Reshaping a nanobody interface on a CULT domain

The surface this nanobody covered was a patch of strands and adjoining loops on a CULT domain-containing protein from Oceanospirillales, with a mix of aromatic, polar and charged side chains. All the structures and changes in binding described here came from computation, and none was measured.

Target sequence: MQAYAYLLKEESEQQLLDKLLPKTHPLLQPDPQQLYLCIHCRQVISDQQQLLAVRGSHEHYRINPAGADFRFLCLKRADGCRIEGPATTEASWFSGHCWQFAHCSHCDAQLGWYFSGEQPHFFGLIKSKLLLELAG

Starting nanobody: QVKLQQSGGGLVQPGGSLRLSCAASESISSFYRAGWYRQAPGNQRELVATITSDGSTRYADSVKGRFTISRDNAKNTVYLQMNNLEPGDTAVYYCNLKEPTGFGLEDGYWGQGTQVTVSS

This is the structural model for those sequences.
Amino acid sequence: MQAYAYLLKEESEQQLLDKLLPKTHPLLQPDPQQLYLCIHCRQVISDQQQLLAVRGSHEHYRINPAGADFRFLCLKRADGCRIEGPATTEASWFSGHCWQFAHCSHCDAQLGWYFSGEQPHFFGLIKSKLLLELAG
Amino acid sequence: QVKLQQSGGGLVQPGGSLRLSCAASESISSFYRAGWYRQAPGNQRELVATITSDGSTRYADSVKGRFTISRDNAKNTVYLQMNNLEPGDTAVYYCNLKEPTGFGLEDGYWGQGTQVTVSS
């Protein structure tokens, strides 16, 4: 188990029984919130509570027409991103969705894409461009 | 291919103004976005301002109301007007043009950098 890969799974699935939550109401405390940070500037991009299962998984592996491969997380919200660029269905991995670029709102690095059109709308954020940090 | 030549920086006192220019060697009308970034020593590069091809602008909170980005397609030039400068604005400033490459990726073209120093 790679710590980041394990921690990028929905931590909420392990809540309530996790003895690593020393709060005033341990049984009412959620699992520690995992924050997703921009790898370049460390701005908070999103968190584990935003993970969204799309087509049965919150994590996908896809290859674009030029042969570049991506492993990304699906998130219903990523407030640290800015959506930019033209909306297009070109080479969309999700039928019924168009996509736009998703950039870090602070440093402007591309972190992935925003998929819209049919519901659900979601961000696909590239795992290698995110850092995982436990909310302290 | 596209080359960006920056000019207009320098030393200025707090409260002063500077205008940065970024001249492109080719037409800028096809790029979906132009932007200005800055990097102070020891810090990560941060976005300062953007202007999209439809004219929409966005600014970092730290510069909103003081800086204005603009573009002149006829002159293939992007500008950053900086007013009421503060010592915290001291940085190397970079211009950037972005275009989509298709397939979910984009390319960026960068200027060489222009030093702006705000000191009393």

Numbering runs sequentially along each chain and follows no antibody scheme. At the start, the binder's CDR3 lay across target N64, P65, F70, P86, F101 and H103, with backbone hydrogen bonds reaching Q110 and W113. In CDR1, binder Y32 rested on target G85 and F101, while binder R33 formed salt bridges with target E84 and D108. Each trial was built on the best design so far, the incumbent, and compared with it.

Trial 1 combined Y32F in CDR1 with F103P in CDR3, and the pair was predicted to be unfavorable for binding. Binder F103 had packed on target N64 and P65 and made a backbone hydrogen bond to N64. Proline restricts the backbone and lacks an amide hydrogen, while Y32F removes a hydroxyl. Either could have mattered, but the variant could not be placed reliably on the target. Both mutations were dropped.

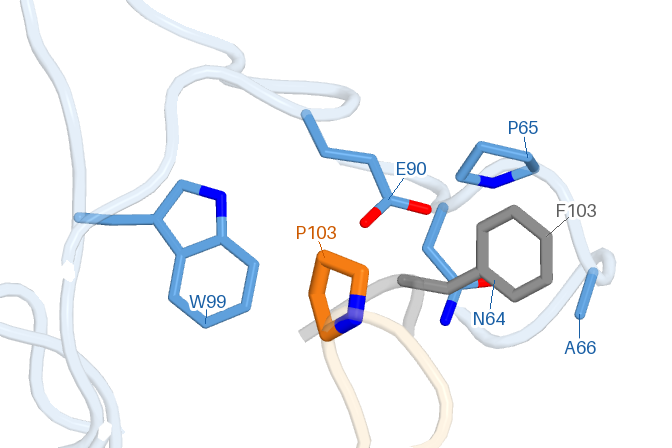
F103P laid onto the earlier design's pose, with the old side chain in gray, the new one in orange, and target N64, P65, A66, E90 and W99 in blue. Only one of the repeated predictions is pictured each time, with dashes for its possible hydrogen bonds; the text follows the consensus of the predictions, so the two can differ.

In trial 2, after Y32L in CDR1 and R58S in CDR2, predicted binding deteriorated. Leucine replaced the ring that had rested on target G85 and F101. Serine removed a positive charge close to target R82, but also the long side chain that had packed against it. With no trustworthy pose, these effects could not be separated, and the starting design stayed.

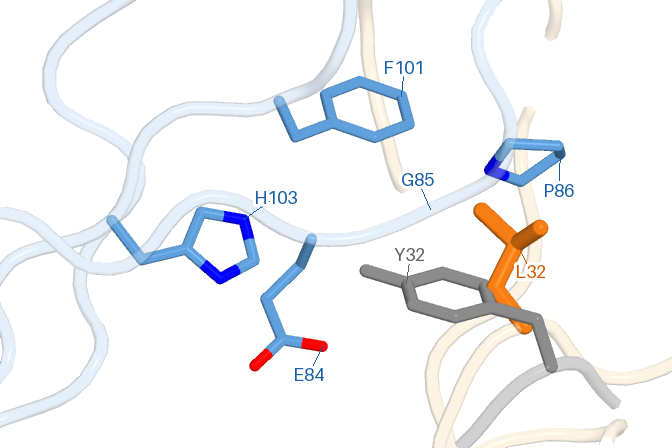
Y32L beside target E84, G85, P86, F101 and H103.

Trial 3 made F103I, after which the binder was expected to gain affinity over the incumbent. The backbone hydrogen bond to target N64 survived, but the side chain exchanged its packing on N64 and P65 for target A91, W93, W99, W113 and F115. The likely explanation is that compact, branched isoleucine could settle into this aromatic pocket and bury nonpolar surface, whereas phenylalanine had stayed outside. F103I was carried forward.

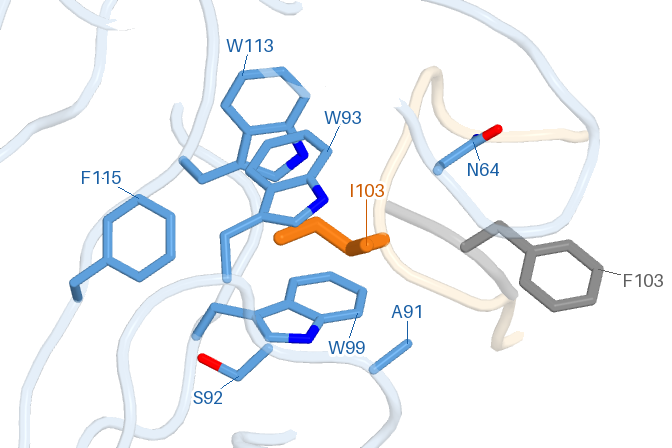
F103I with target N64, A91, W93, W99, W113 and F115.

In trial 4, G104D was predicted to be strongly unfavorable for binding. This CDR3 glycine, next to the new isoleucine, had made backbone hydrogen bonds to target Q110 and W113. The variant gave no dependable pose, so it is only an inference that aspartate crowded the site or brought a charge too near aromatic side chains. Glycine was retained.

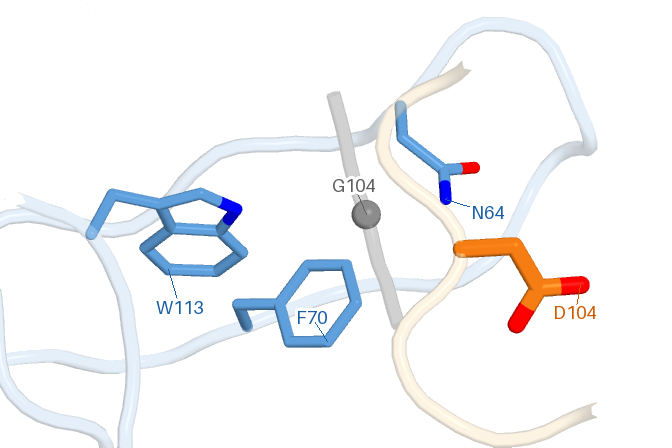
G104D near target N64, F70 and W113.

Trial 5 tried G104V, and modelled binding deteriorated. Valine packed on target F70 but lost the backbone bonds to Q110 and W113. Next door, binder I103 lost its bond to target N64 and its contact with A91, and binder Y32 left target G85. Gains elsewhere, including binder P100 against target F101, evidently did not compensate. The loop seems to have shifted to accommodate the side chain, and the mutation was discarded.

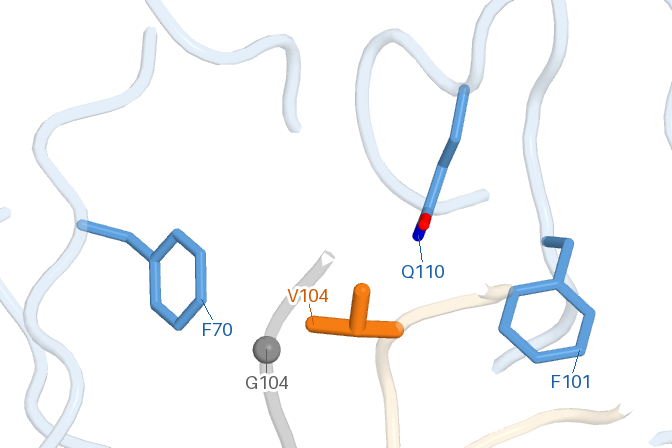
G104V with target F70, F101 and Q110, the old binder laid onto the new pose.

After E106Y in trial 6, the binder was expected to lose affinity relative to the incumbent. Tyrosine preserved this CDR3 position's packing on target F101 and its backbone bond to Q110, but lacked the glutamate's hydrogen bond to target H103. New packing appeared elsewhere, with binder Y32 and R33 on target E84 and binder L105 on target Q110. That suggests the carboxylate's pairing with histidine was worth more than the added contact. E106 stayed.

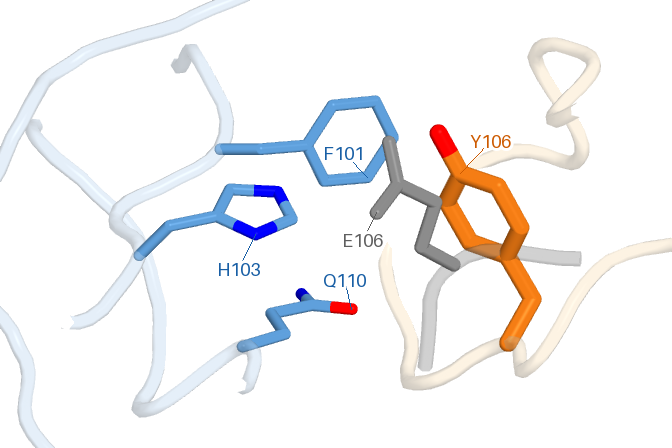
E106Y alongside target F101, H103 and Q110.

Trial 7 introduced P100G in CDR3, which was computed to be favorable for binding. Although the proline had touched target P86 and F101 in the starting design, it had no persistent contact in the incumbent. Glycine only grazed F101, while binder Y32 picked up packing on target E84. Direct contact at position 100 explains little here, but releasing the proline's constraint may have let the loops settle better. P100G joined F103I in the incumbent.

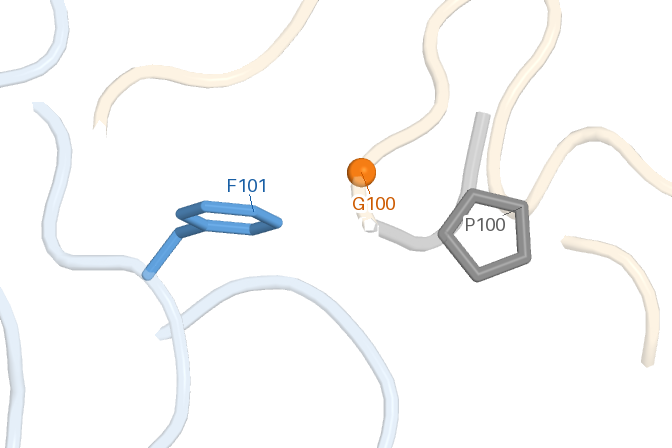
P100G next to target F101.

With G104F in trial 8, predicted binding deteriorated sharply. The glycine had still been bonding through its backbone to target Q110 and W113, and no credible pose emerged once it was replaced. A phenyl ring might seem a natural partner for target F70 and W113, but there was probably no room for it with the backbone in place. The incumbent stood.

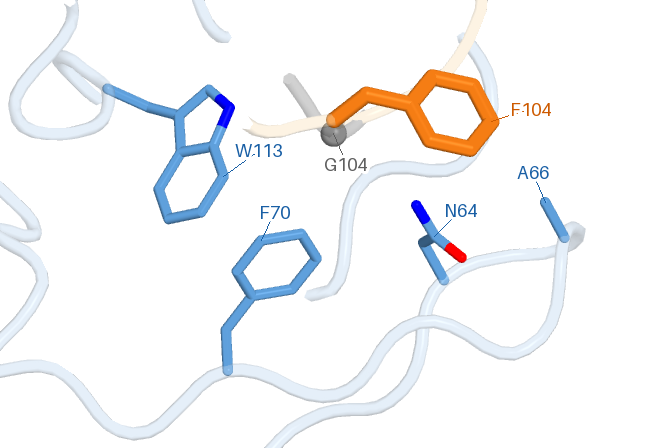
G104F with target N64, A66, F70 and W113.

Trial 9 paired G102V with L105G in CDR3, and the binder was expected to show a large loss in affinity. Position 102 made only glancing contacts, with target E90 and W99 before and W99 and F101 after. Binder L105 had packed on target F70, which glycine merely brushed. Binder K98 also lost its packing on target H103, and binder E106 lost both its hydrogen bond to that histidine and its packing on F101. The disturbance apparently spread along the loop, though neither mutation could be blamed alone. Neither was kept.

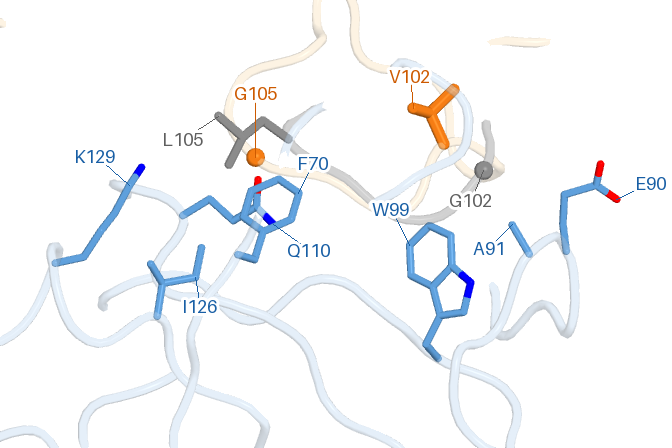
L105G and G102V among target residues including F70, E90, W99 and Q110.

In trial 10, T52Q in CDR2 and G108S in CDR3 were together predicted to be strongly favorable for binding. Threonine had made no lasting contact, whereas the longer glutamine reached target E84 and hydrogen bonded to it, as an amide readily does with a carboxylate. Binder position 108 had no stable contact before or after. The new bond is the visible explanation, but an effect of serine on loop shape cannot be excluded. Both mutations entered the incumbent.

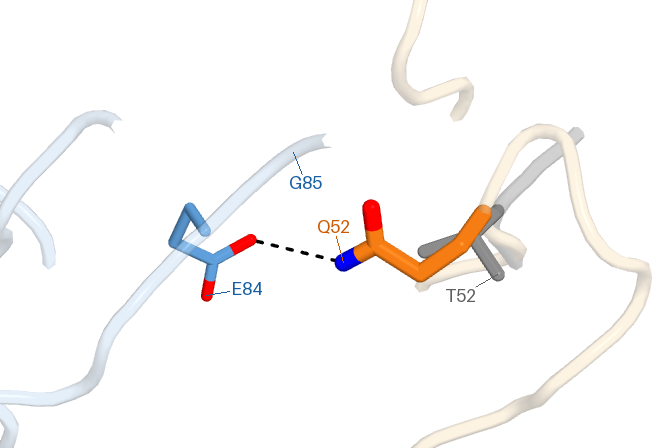
T52Q beside target E84 and G85.

Trial 11 made G104S, and computed binding deteriorated. Serine kept the backbone hydrogen bonds to target Q110 and W113, so the contacts do not explain the loss. Since aspartate, valine and phenylalanine had also fared worse, the position plausibly needed either the tight clearance or the backbone angles that glycine allows. Serine was not adopted.

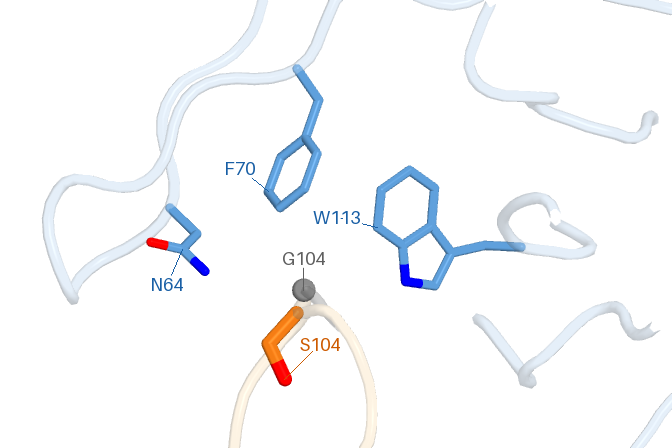
G104S near target N64, F70 and W113.

After Y32G and I103L in trial 12, the binder was expected to fall far below the incumbent in affinity. By then binder Y32 packed on target E84, G85, P86 and F101 and hydrogen bonded to target H103, a reach that glycine cannot supply. Leucine is about as hydrophobic as isoleucine but branches differently, which might matter in the aromatic pocket. The pose was too uncertain to apportion the loss, and both mutations were dropped.

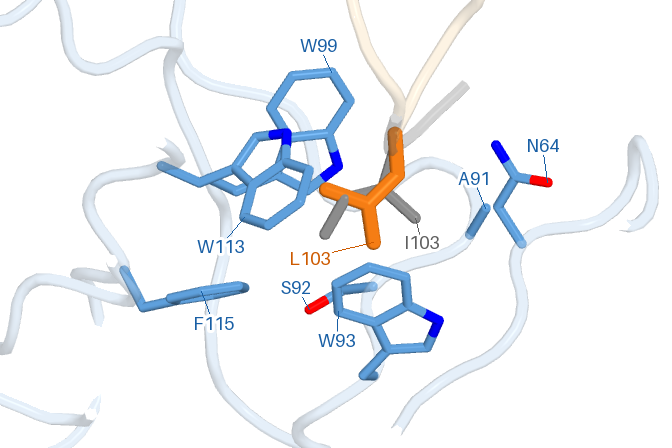
I103L with target N64, A91, W93, W99, W113 and F115.

In trial 13, K98Y at the base of CDR3 was predicted to be highly unfavorable for binding. The lysine had lain against target H103, and the variant had no reliable placement. A broad, rigid ring may not have fitted where the flexible chain did, and losing a positive charge near target D108 could have added to the cost. K98 was retained.

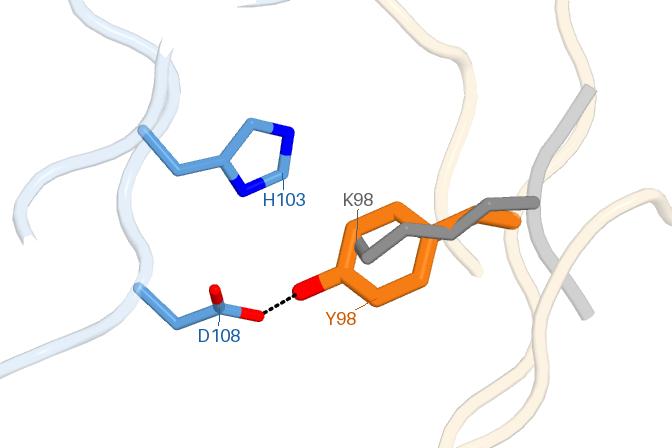
K98Y next to target H103 and D108.

Following E106V in trial 14, modelled binding deteriorated greatly. Valine still packed on target F101 and Q110 and kept the backbone bond to Q110, but gave up both packing and hydrogen bonding with target H103. Binder Q52 also traded its bond to target E84 for one to the G85 backbone, and binder Y32 came off target P86. As with tyrosine at position 106, packing seemed a poor substitute for the bond to histidine. The glutamate stayed.

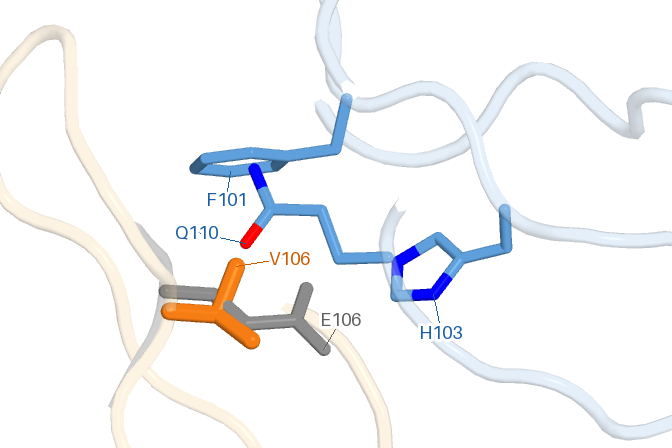
E106V alongside target F101, H103 and Q110.

Trial 15 introduced G102N, after which the binder was expected to be about level with the incumbent in affinity. Glycine had skimmed target E90 and W99, and asparagine did likewise while also brushing P65. The position apparently had room for this side chain but offered it no strong partner. With no clear gain, the incumbent was kept.

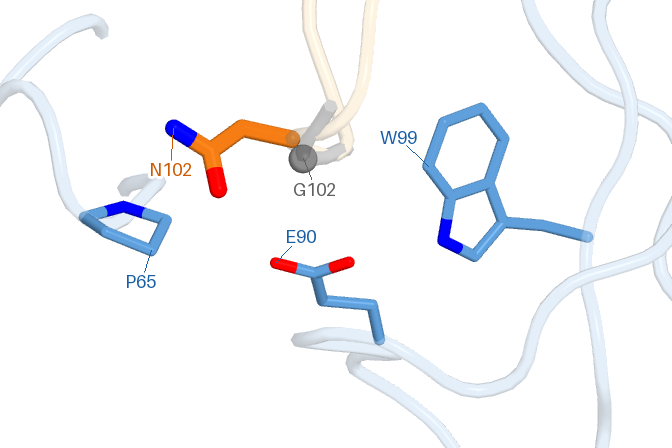
G102N near target P65, E90 and W99.

In trial 16, R33N in CDR1 was computed to be very unfavorable for binding. Arginine had formed salt bridges with target E84 and D108, despite sitting near the like charge of target R82. Asparagine managed only a hydrogen bond to E84, and binder Q52 switched its own bond from E84 to the backbone of target G85. A salt bridge gained between binder K98 and target D108 did not rescue the design. Spanning the acidic residues probably outweighed any repulsion from R82, and R33 was kept.

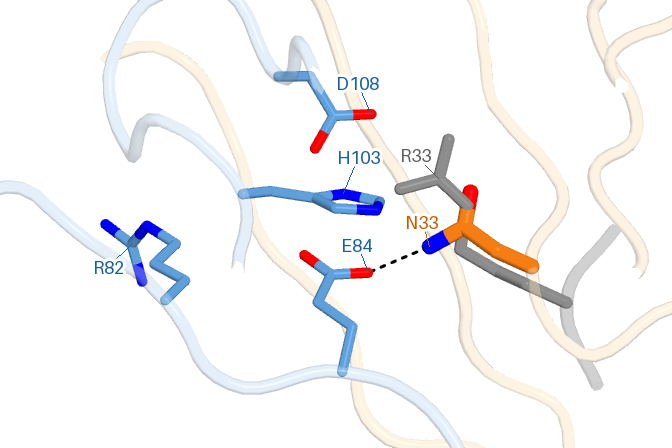
R33N with target R82, E84, H103 and D108.

Trial 17 combined I103V and E106L, and predicted binding deteriorated severely. Valine is a carbon shorter than isoleucine and may have underfilled the aromatic pocket, while leucine's side chain cannot hydrogen bond to target H103. The latter fits the earlier losses at position 106, but no convincing pose was obtained and I103V was not tested alone. Both were discarded.

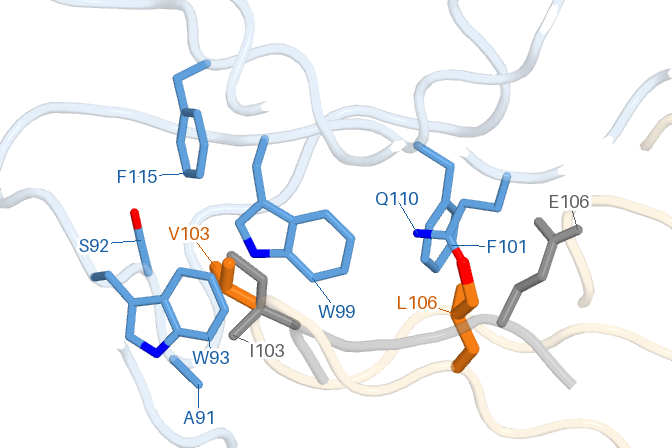
I103V and E106L among target A91, W93, W99, F101, Q110 and F115.

After Y32M in trial 18, the binder was expected to lose a great deal of affinity relative to the incumbent. Methionine held no consistent contact where tyrosine had covered target E84, G85, P86 and F101 and bonded to H103. Binder E106 also lost its packing on target H103 and Q110. A flat ring with a hydroxyl at its tip seems to have both fitted this surface and supported the neighboring CDR3 contacts, so Y32 stayed.

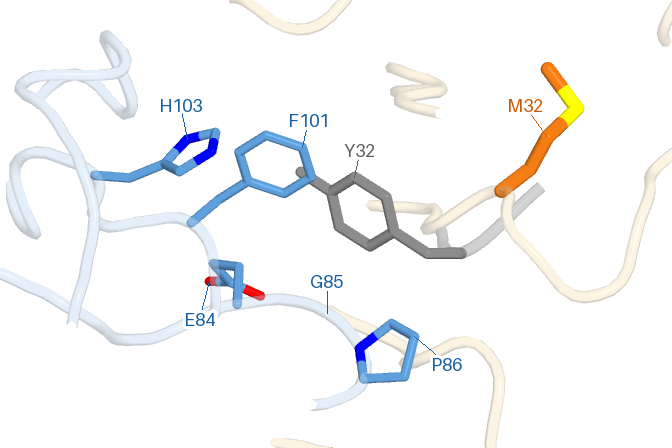
Y32M beside target E84, G85, P86, F101 and H103.

The best design overall was the one from trial 10, carrying T52Q, P100G, F103I and G108S. It was predicted to bind far better than the starting nanobody, and its interface was modelled with confidence.

Final nanobody: QVKLQQSGGGLVQPGGSLRLSCAASESISSFYRAGWYRQAPGNQRELVATIQSDGSTRYADSVKGRFTISRDNAKNTVYLQMNNLEPGDTAVYYCNLKEGTGIGLEDSYWGQGTQVTVSS

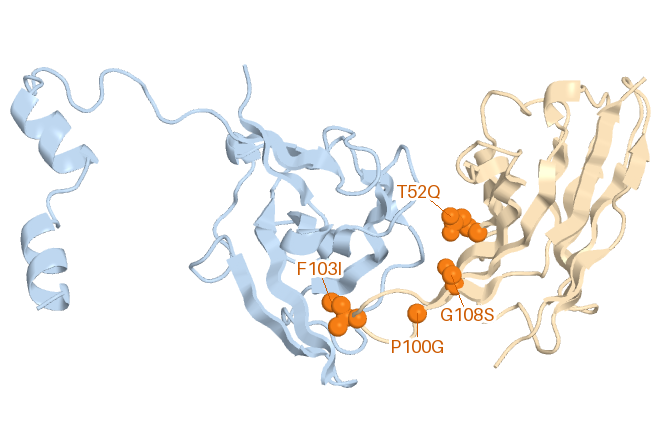
The whole final complex, with the target in pale blue, the binder in pale orange, and the side chains that differ from the start as orange spheres.

For this target, the predictions favor a CDR3 that places isoleucine at binder position 103 in the pocket formed by target A91, W93, W99, W113 and F115. They favor glycine right after it, bonding through its backbone to target Q110 and W113, and glutamate at 106 to pair with target H103. Binder K98 against that histidine looks worth keeping, as does L105 on target F70, though the leucine was only changed as part of a pair. Glycine is preferred to proline at 100, and position 102 tolerates asparagine.

Outside CDR3, the predictions favor tyrosine at binder position 32, arginine at 33 to bridge target E84 and D108, and glutamine at 52 as a further partner for E84, with the caveat that it arrived together with S108. They argue against adding a side chain at 104, trading the carboxylate at 106 for an aromatic or aliphatic group, putting a bulky ring at 98, removing the ring at 32, or making 33 short and neutral.